Q: What surface does the binder cover on this target, a superoxide dismutase from a Roseiflexaceae bacterium?

A: Mainly a helical face, with a neighbouring strand and loop. All structures and binding outcomes here come from computation, not measurement.

Q: The target's sequence is: MKVLIIARLRAEATAERIAPHIRAQAAAVWHTYKSNQLREMYYWANENKPGGAVLVYETGTVEAARDLAQSLPIAQAELVDVEVYVLEPYLNVEALFAASGEPINA

The starting nanobody, numbered sequentially like the target, is: QVQLQESGGGLVQAGGSLRLSCKASGISLKGIYVTWYRQAPGKERELVALILMERFAMTVDSVKGRFTISRDNVQNTVYLEMNNLKPEDTAVYYCNADDFRRDVEYWGQGTQVTVSS

Co-folded model of the target and the binder:
Amino acid sequence: MKVLIIARLRAEATAERIAPHIRAQAAAVWHTYKSNQLREMYYWANENKPGGAVLVYETGTVEAARDLAQSLPIAQAELVDVEVYVLEPYLNVEALFAASGEPINA
Amino acid sequence: QVQLQESGGGLVQAGGSLRLSCKASGISLKGIYVTWYRQAPGKERELVALILMERFAMTVDSVKGRFTISRDNVQNTVYLEMNNLKPEDTAVYYCNADDFRRDVEYWGQGTQVTVSS
């Protein structure tokens, strides 16, 4: 199943507290990429203020994805709040395409 | 073969502005963790700002709202924009690039910033 993780920086997540974990964080993230568990990861920032990260995991259970996210150094240092969402594909777009040669009424 | 070269330091009056540059050669800074440090006389080197991505950048509380770190991947350069400078900002400023793939850090030579009251 696909699981969305939103990791939001807490107010106490300062540059001084983040910096010691960046290398270990990158290594842990790479490990989950290599094992085909982490599919996508993005940072976001709002008006040049960093907000956090978005992670998309592929795991057998939602608990497995939550455990992977919570094991990351930044989460272990309690610098983020973690939100967990099970994702399902949006397949309704396929209904816009008829079989070859059929017209689509808007 | 990898070199980091800081520039843009100098003498400035309190309340003034400077822009420091950290230009890299022999390595692309794109996707590399880059940090500005400073060291005042008789003090230990301290963190000032870090940048991971174009918009994922952070500064320490003592310079928050006054300093901005940014990068230009075309120029292979990281900047530290320093505004509203104070005498306590007087230090040698160093850039550091951490290449996680090779487990190697690179340091620049430093650039002196002196803020007069």

What's the predicted binding verdict on p.Asp98Glu/p.Phe100Trp, in the nanobody's CDR3?

A: Favorable, and this becomes the working design. Trp100 covers target Ile22, Arg23 and Ala26 as phenylalanine did, while Glu98 gives up aspartate's salt bridge to Arg23. The larger ring may cover that surface better, but this step cannot separate the mutations.

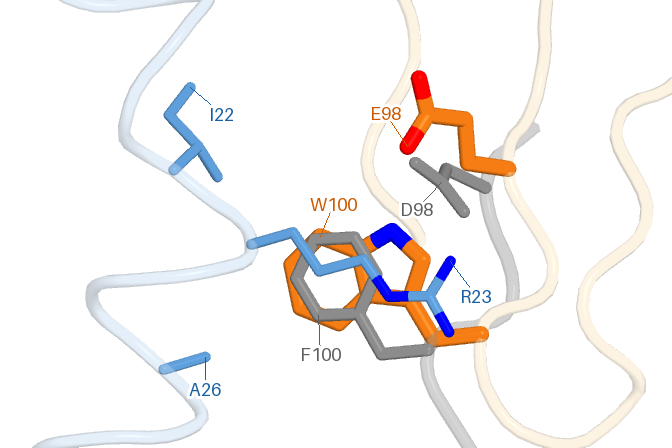
The p.Asp98Glu/p.Phe100Trp mutations beside Ile22, Arg23 and Ala26, with old side chains gray, new ones orange and target residues blue. Each close-up shows one of several predicted models, with close polar atoms joined by dashes; the description keeps to bonds found in a majority of the models.

Q: Is p.Leu52Trp, in CDR2, predicted to outperform the working design?

A: No, it is on par, so leucine stays. Leucine touches target Ile22 and Tyr43; tryptophan touches Ile18 and Ile22, and binder Phe56 loses target Gly52. It looks like an even exchange of hydrophobic contacts.

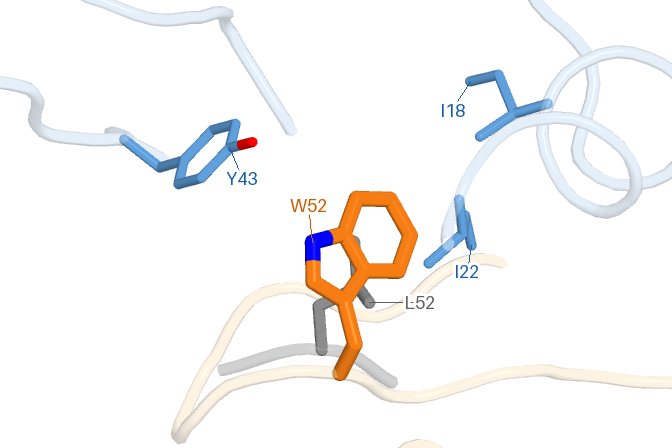
The p.Leu52Trp mutation with target Ile18, Ile22 and Tyr43.

Q: Does p.Met58Val/p.Trp100Gln gain or lose predicted affinity?

A: It loses heavily and is dropped. Met58, in CDR2, lies against target Thr14, Ala15 and Ile18, and Trp100 covers Ile22, Arg23 and Ala26. With a shorter chain at one site and a polar one at the other, the binder cannot be placed reliably. Either could be responsible.

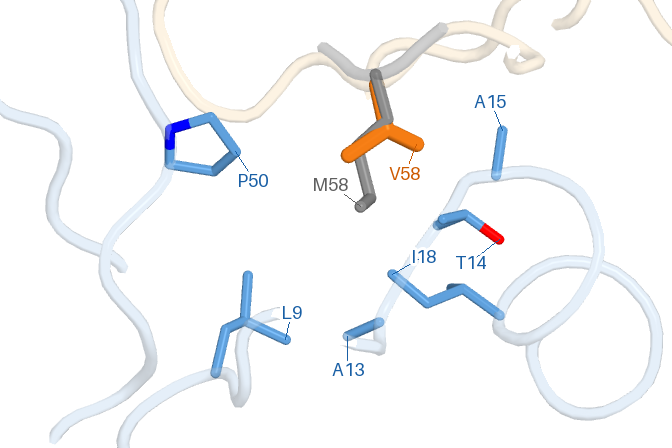
The p.Met58Val mutation near target Thr14, Ala15 and Ile18.

Q: Does p.Leu50Met/p.Asp103Glu raise, lower or preserve modelled binding?

A: It lowers it, so neither is kept. In CDR2, methionine retains leucine's contacts with target Ala15, Ala19 and Ile22. In CDR3, Asp103's salt bridge to target Arg23 fades to a glancing touch. The longer glutamate may misplace the charge, though it isn't tested alone.

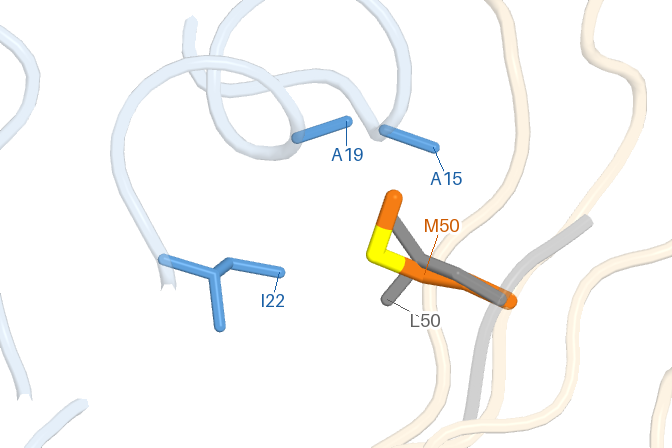
The p.Leu50Met mutation with target Ala15, Ala19 and Ile22.

Q: Does p.Tyr33Leu/p.Arg101Ala cost us any predicted binding?

A: No, it gains, and both join the working design. Tyr33, in CDR1, rests against target Ile22; leucine makes no lasting contact, and binder Leu52 also leaves Ile22. Position 101, in CDR3, has no stable contact either way. These contacts don't explain the gain.

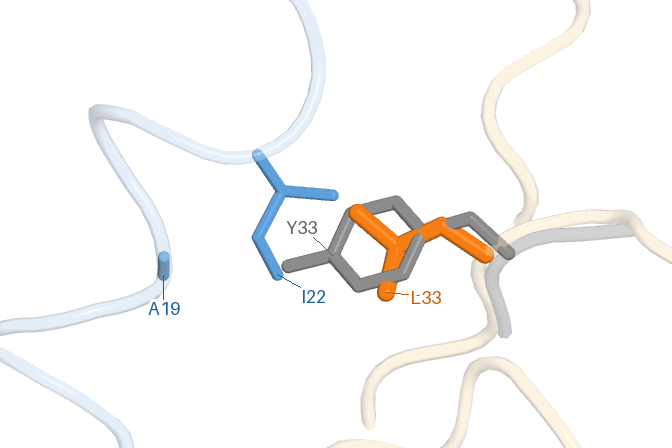
The p.Tyr33Leu mutation near target Ala19 and Ile22.

Q: How do the predictions judge p.Leu33Asn/p.Phe56Trp?

A: Binding is much weaker, and the pair is discarded. Asn33 grazes target Ile22. In CDR2, Trp56 keeps phenylalanine's contacts with target Tyr43 and Pro50 and adds Ala45, while binder Leu52 replaces Leu50 against Ile22. The bulkier ring or the polar asparagine may disturb this hydrophobic patch.

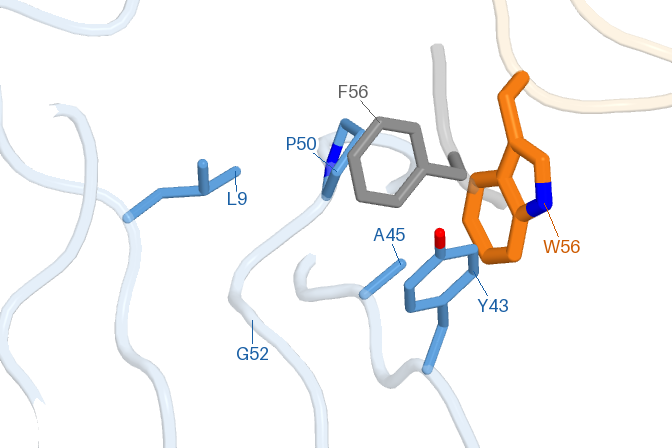
The p.Phe56Trp mutation with target Tyr43, Ala45 and Pro50.

Q: Would p.Met58Arg/p.Trp100Gln be expected to beat the working design?

A: No, it falls far short and is set aside, with no trustworthy binding position. Met58 now touches target Thr14, Ala15, Ile18 and Pro50. Trp100 covers Ile22 and Arg23, with a backbone hydrogen bond to the latter. Charged and polar replacements probably suit these surfaces poorly, but their shares are unknown.

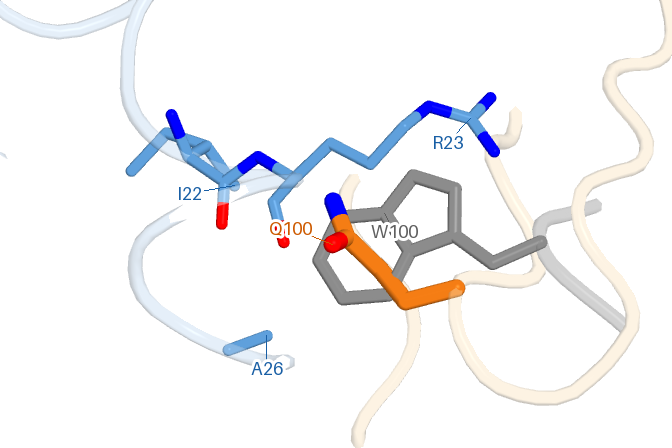
The p.Trp100Gln mutation near target Ile22, Arg23 and Ala26.

Q: Is predicted affinity gained or lost with p.Trp100Phe alone?

A: Lost, by a wide margin, so tryptophan stays. Phenylalanine keeps target Ile22, Arg23 and the backbone hydrogen bond and adds Ala26, while binder Glu98 forms a salt bridge to Arg23. The contacts don't account for the loss, but the isolated mutation suggests the larger ring matters.

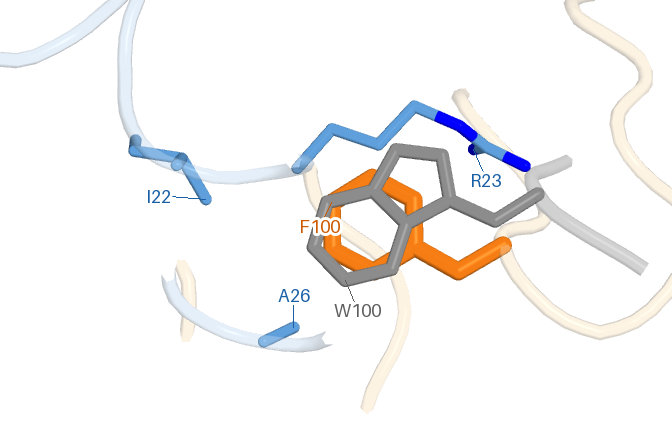
The p.Trp100Phe mutation with target Ile22, Arg23 and Ala26.

Q: Which way does p.Met53Gly/p.Trp100Phe move modelled binding?

A: Down, and it is not adopted. Neither residue at 53, in CDR2, holds a contact. Phe100 again retains tryptophan's partners and adds target Ala26, and binder Leu52 reaches Ile22. The loss is milder than with phenylalanine alone, so glycine may compensate somewhat.

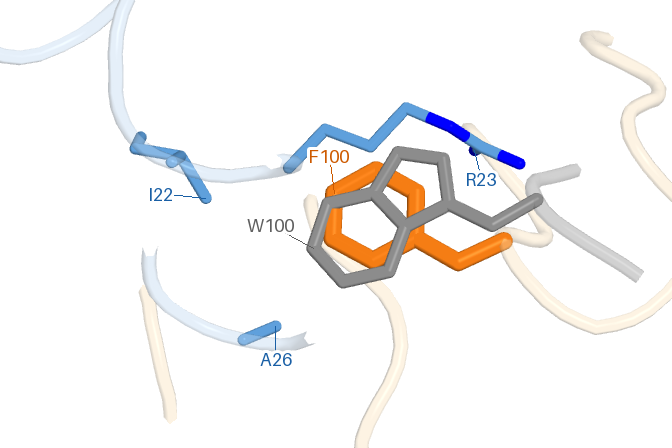
The p.Trp100Phe mutation, made alongside p.Met53Gly, with target Ile22, Arg23 and Ala26.

Q: Is there a predicted cost to p.Ala57Pro/p.Trp100Phe?

A: Yes, a large one, so both are left behind. In CDR2, proline loses alanine's light touch on target Pro50. The binder repositions, with Phe56 trading target Tyr43 for Ala45, while Phe100 contacts the helix as before. Proline may constrain the loop, but phenylalanine alone could explain the drop.

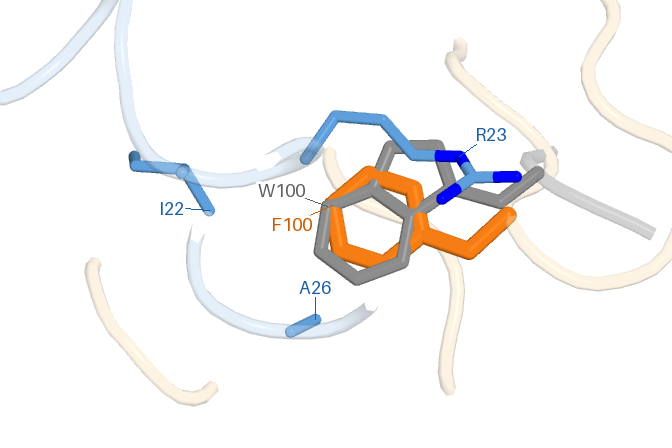
The p.Trp100Phe mutation, made alongside p.Ala57Pro, with target Ile22, Arg23 and Ala26.

Q: What's the computed verdict on p.Ala57Asn?

A: Stronger binding, making this the working design. Alanine skims target Pro50; asparagine skims Asn48, Lys49 and Pro50. Binder Thr59 gains a backbone-to-backbone hydrogen bond with target Asn48, Met58 reaches Lys49, and framework Leu47 meets Glu16. Asparagine probably helps indirectly, settling CDR2 against the target's loop.

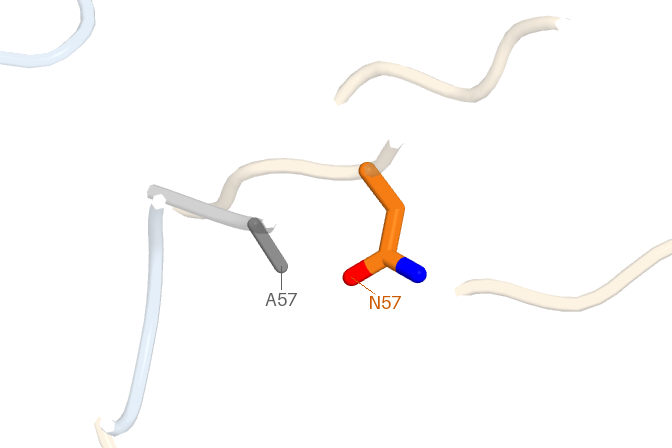
The p.Ala57Asn mutation, with no target residue near enough to be drawn.

Q: Is it fair to expect p.Leu52Tyr/p.Trp100Glu to outperform the working design?

A: No, it underperforms badly and is dropped; no dependable complex emerges. Leu52 only brushes target Ile22, whereas Trp100 covers Ile22 and Arg23. Glutamate could pair with arginine but offers little hydrophobic surface. That may be the trouble, though tyrosine could contribute.

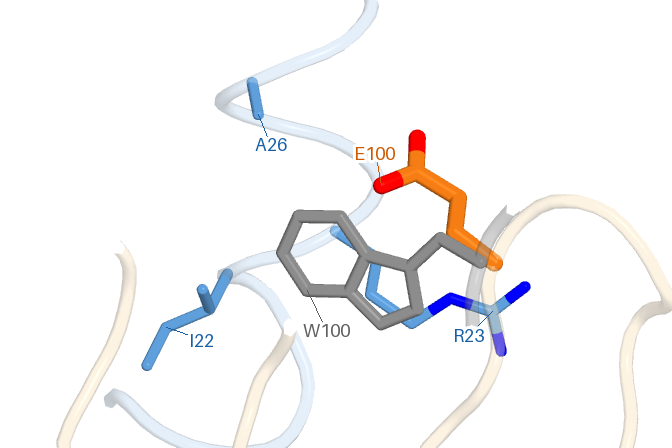
The p.Trp100Glu mutation near target Ile22, Arg23 and Ala26.

Q: Does p.Phe56Tyr gain or lose modelled affinity?

A: It loses a great deal, so phenylalanine remains. Phe56 nestles among target Ile22, Tyr43 and Pro50; tyrosine loses Pro50. Binder Arg55 loses its backbone hydrogen bond to Tyr43, and Leu47 leaves target Ala15 and Glu16. The site apparently accommodates the added hydroxyl poorly.

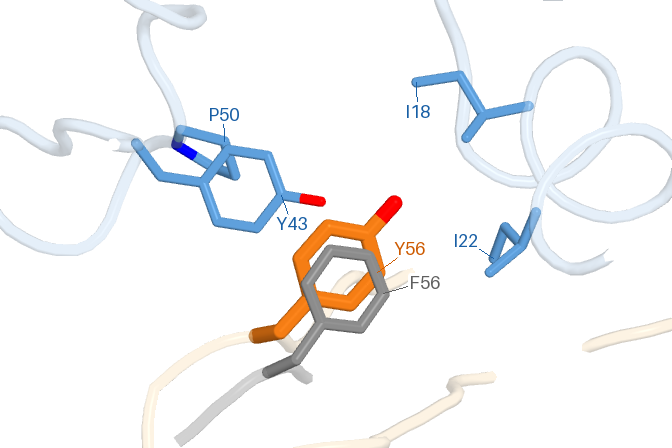
The p.Phe56Tyr mutation with target Ile18, Ile22, Tyr43 and Pro50.

Q: Does p.Phe56Ile raise, lower or preserve predicted binding?

A: It lowers it sharply and is not kept. Of phenylalanine's three partners, isoleucine retains only target Tyr43. The same Arg55 and Leu47 contacts vanish, and binder Lys64 nears the like-charged target Lys49. A branched hydrophobic chain seems unable to replace the flat ring.

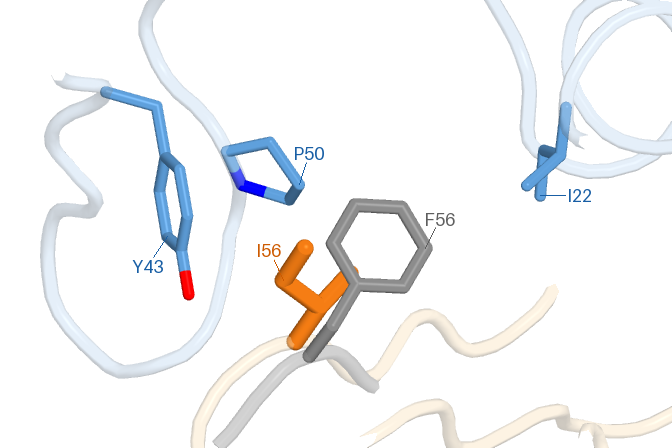
The p.Phe56Ile mutation with target Ile22, Tyr43 and Pro50.

Q: Would p.Phe56Leu/p.Trp100Val cost any expected binding?

A: Yes, a lot, so the working design stands. Leu56 loses target Ile22, and Val100 only grazes Arg23. The binder sits differently, losing the Arg55 bond and the backbone pairing of Thr59 with target Asn48. A new salt bridge from Glu98 to Arg23 evidently cannot offset shrinking both aromatics.

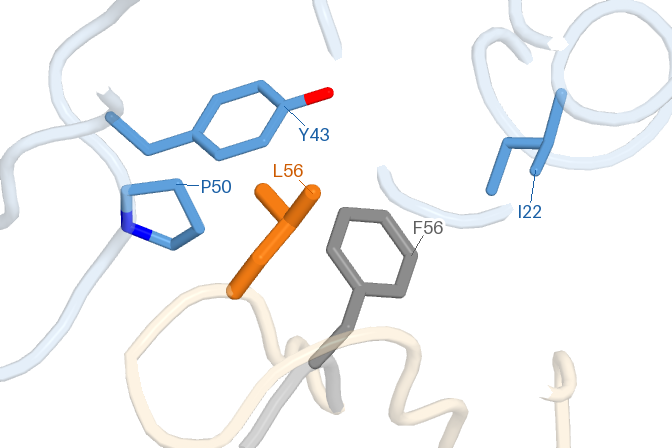
The p.Phe56Leu mutation with target Ile22, Tyr43 and Pro50.

Q: And the predicted verdict on p.Trp100Tyr?

A: Weaker binding, so tryptophan is retained. Tyrosine keeps target Arg23 and its backbone bond but exchanges Ile22 for Ala26. The binder moves: Leu33 reaches Ile22, while Leu50 and Phe56 leave it. Tryptophan's double ring may seat the whole interface better.

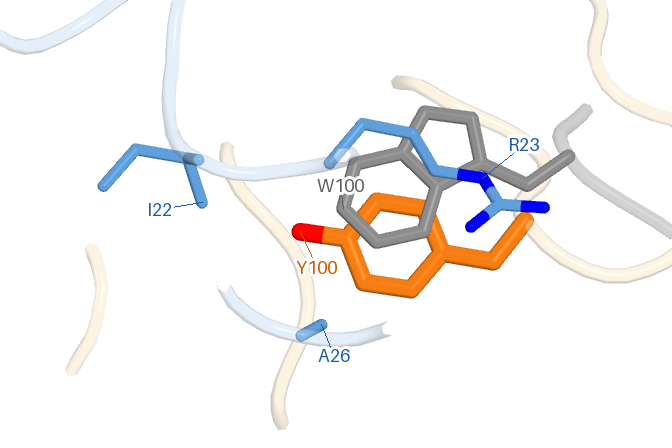
The p.Trp100Tyr mutation with target Ile22, Arg23 and Ala26.

Q: Does p.Leu50Ile outperform the working design in the predictions?

A: No, they are about level, and leucine stays. Both side chains touch target Ala19 and Ile22, so this spot seems to accept either branching pattern.

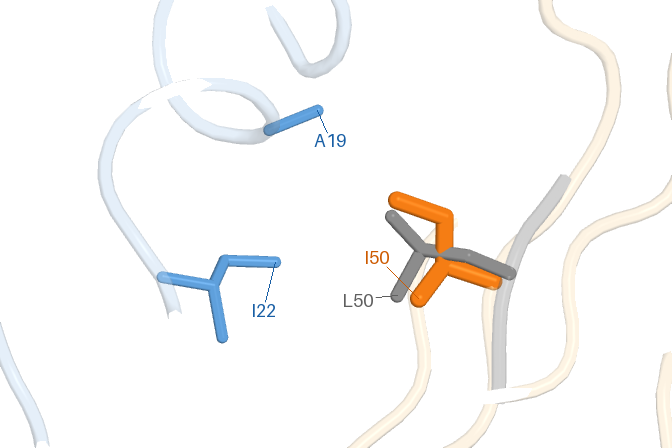
The p.Leu50Ile mutation with target Ala19 and Ile22.

Q: Does computed affinity rise or fall with p.Phe56Leu/p.Asn57Gly?

A: It falls steeply, and neither is carried forward. Leu56 loses target Ile22, and Gly57 no longer skims Lys49. The binder reorients, with Arg55 losing target Tyr43, Met58 losing Lys49 and Leu47 losing Glu16. Removing the ring and loosening the backbone could both contribute.

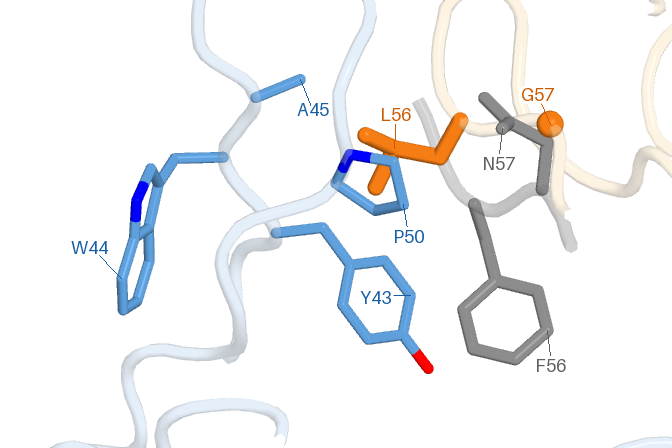
The p.Phe56Leu/p.Asn57Gly mutations near target Tyr43, Trp44, Ala45 and Pro50, with the old binder overlaid on the new pose.

Q: Which design is best overall?

A: The one carrying p.Tyr33Leu/p.Ala57Asn/p.Asp98Glu/p.Phe100Trp/p.Arg101Ala. It is predicted to bind far better than the start, with a confidently modelled interface.

Its sequence is: QVQLQESGGGLVQAGGSLRLSCKASGISLKGILVTWYRQAPGKERELVALILMERFNMTVDSVKGRFTISRDNVQNTVYLEMNNLKPEDTAVYYCNAEDWARDVEYWGQGTQVTVSS

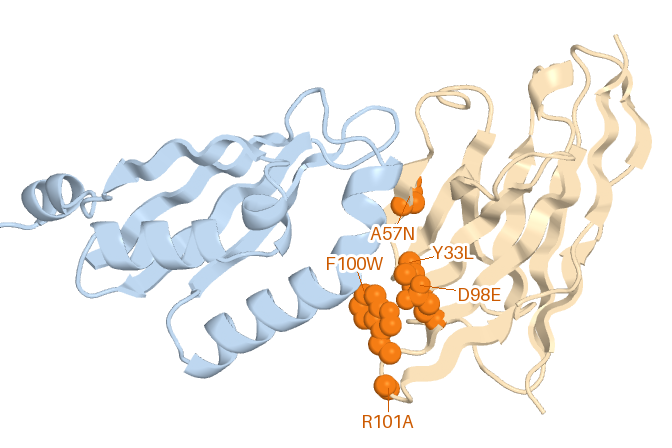
The final complex, with the target pale blue, the binder pale orange and side chains differing from the start as orange spheres.

Q: What does this target want from a binder?

A: The predictions favor two aromatic anchors: tryptophan at 100, over target Ile22 and Arg23, and phenylalanine at 56, among target Ile22, Tyr43 and Pro50. Along the helix, they accept leucine or isoleucine at 50, and the best design keeps Met58 against target Ala15, Ile18 and Ala19 and Asp103 paired with Arg23. Those two positions are only changed alongside others, so their requirements are less certain.

At the target's loop, the predictions favor asparagine at 57, with binder Thr59 and framework Asp61 hydrogen-bonding to Asn48 and Lys64 forming a salt bridge to Glu47. Binder Arg55 bonds to target Tyr43, while Leu47 and Val60 cover Glu16.

They argue against smaller or more polar replacements for either anchor, even similar aromatics, and against counting on an extra salt bridge to make up for a lost ring.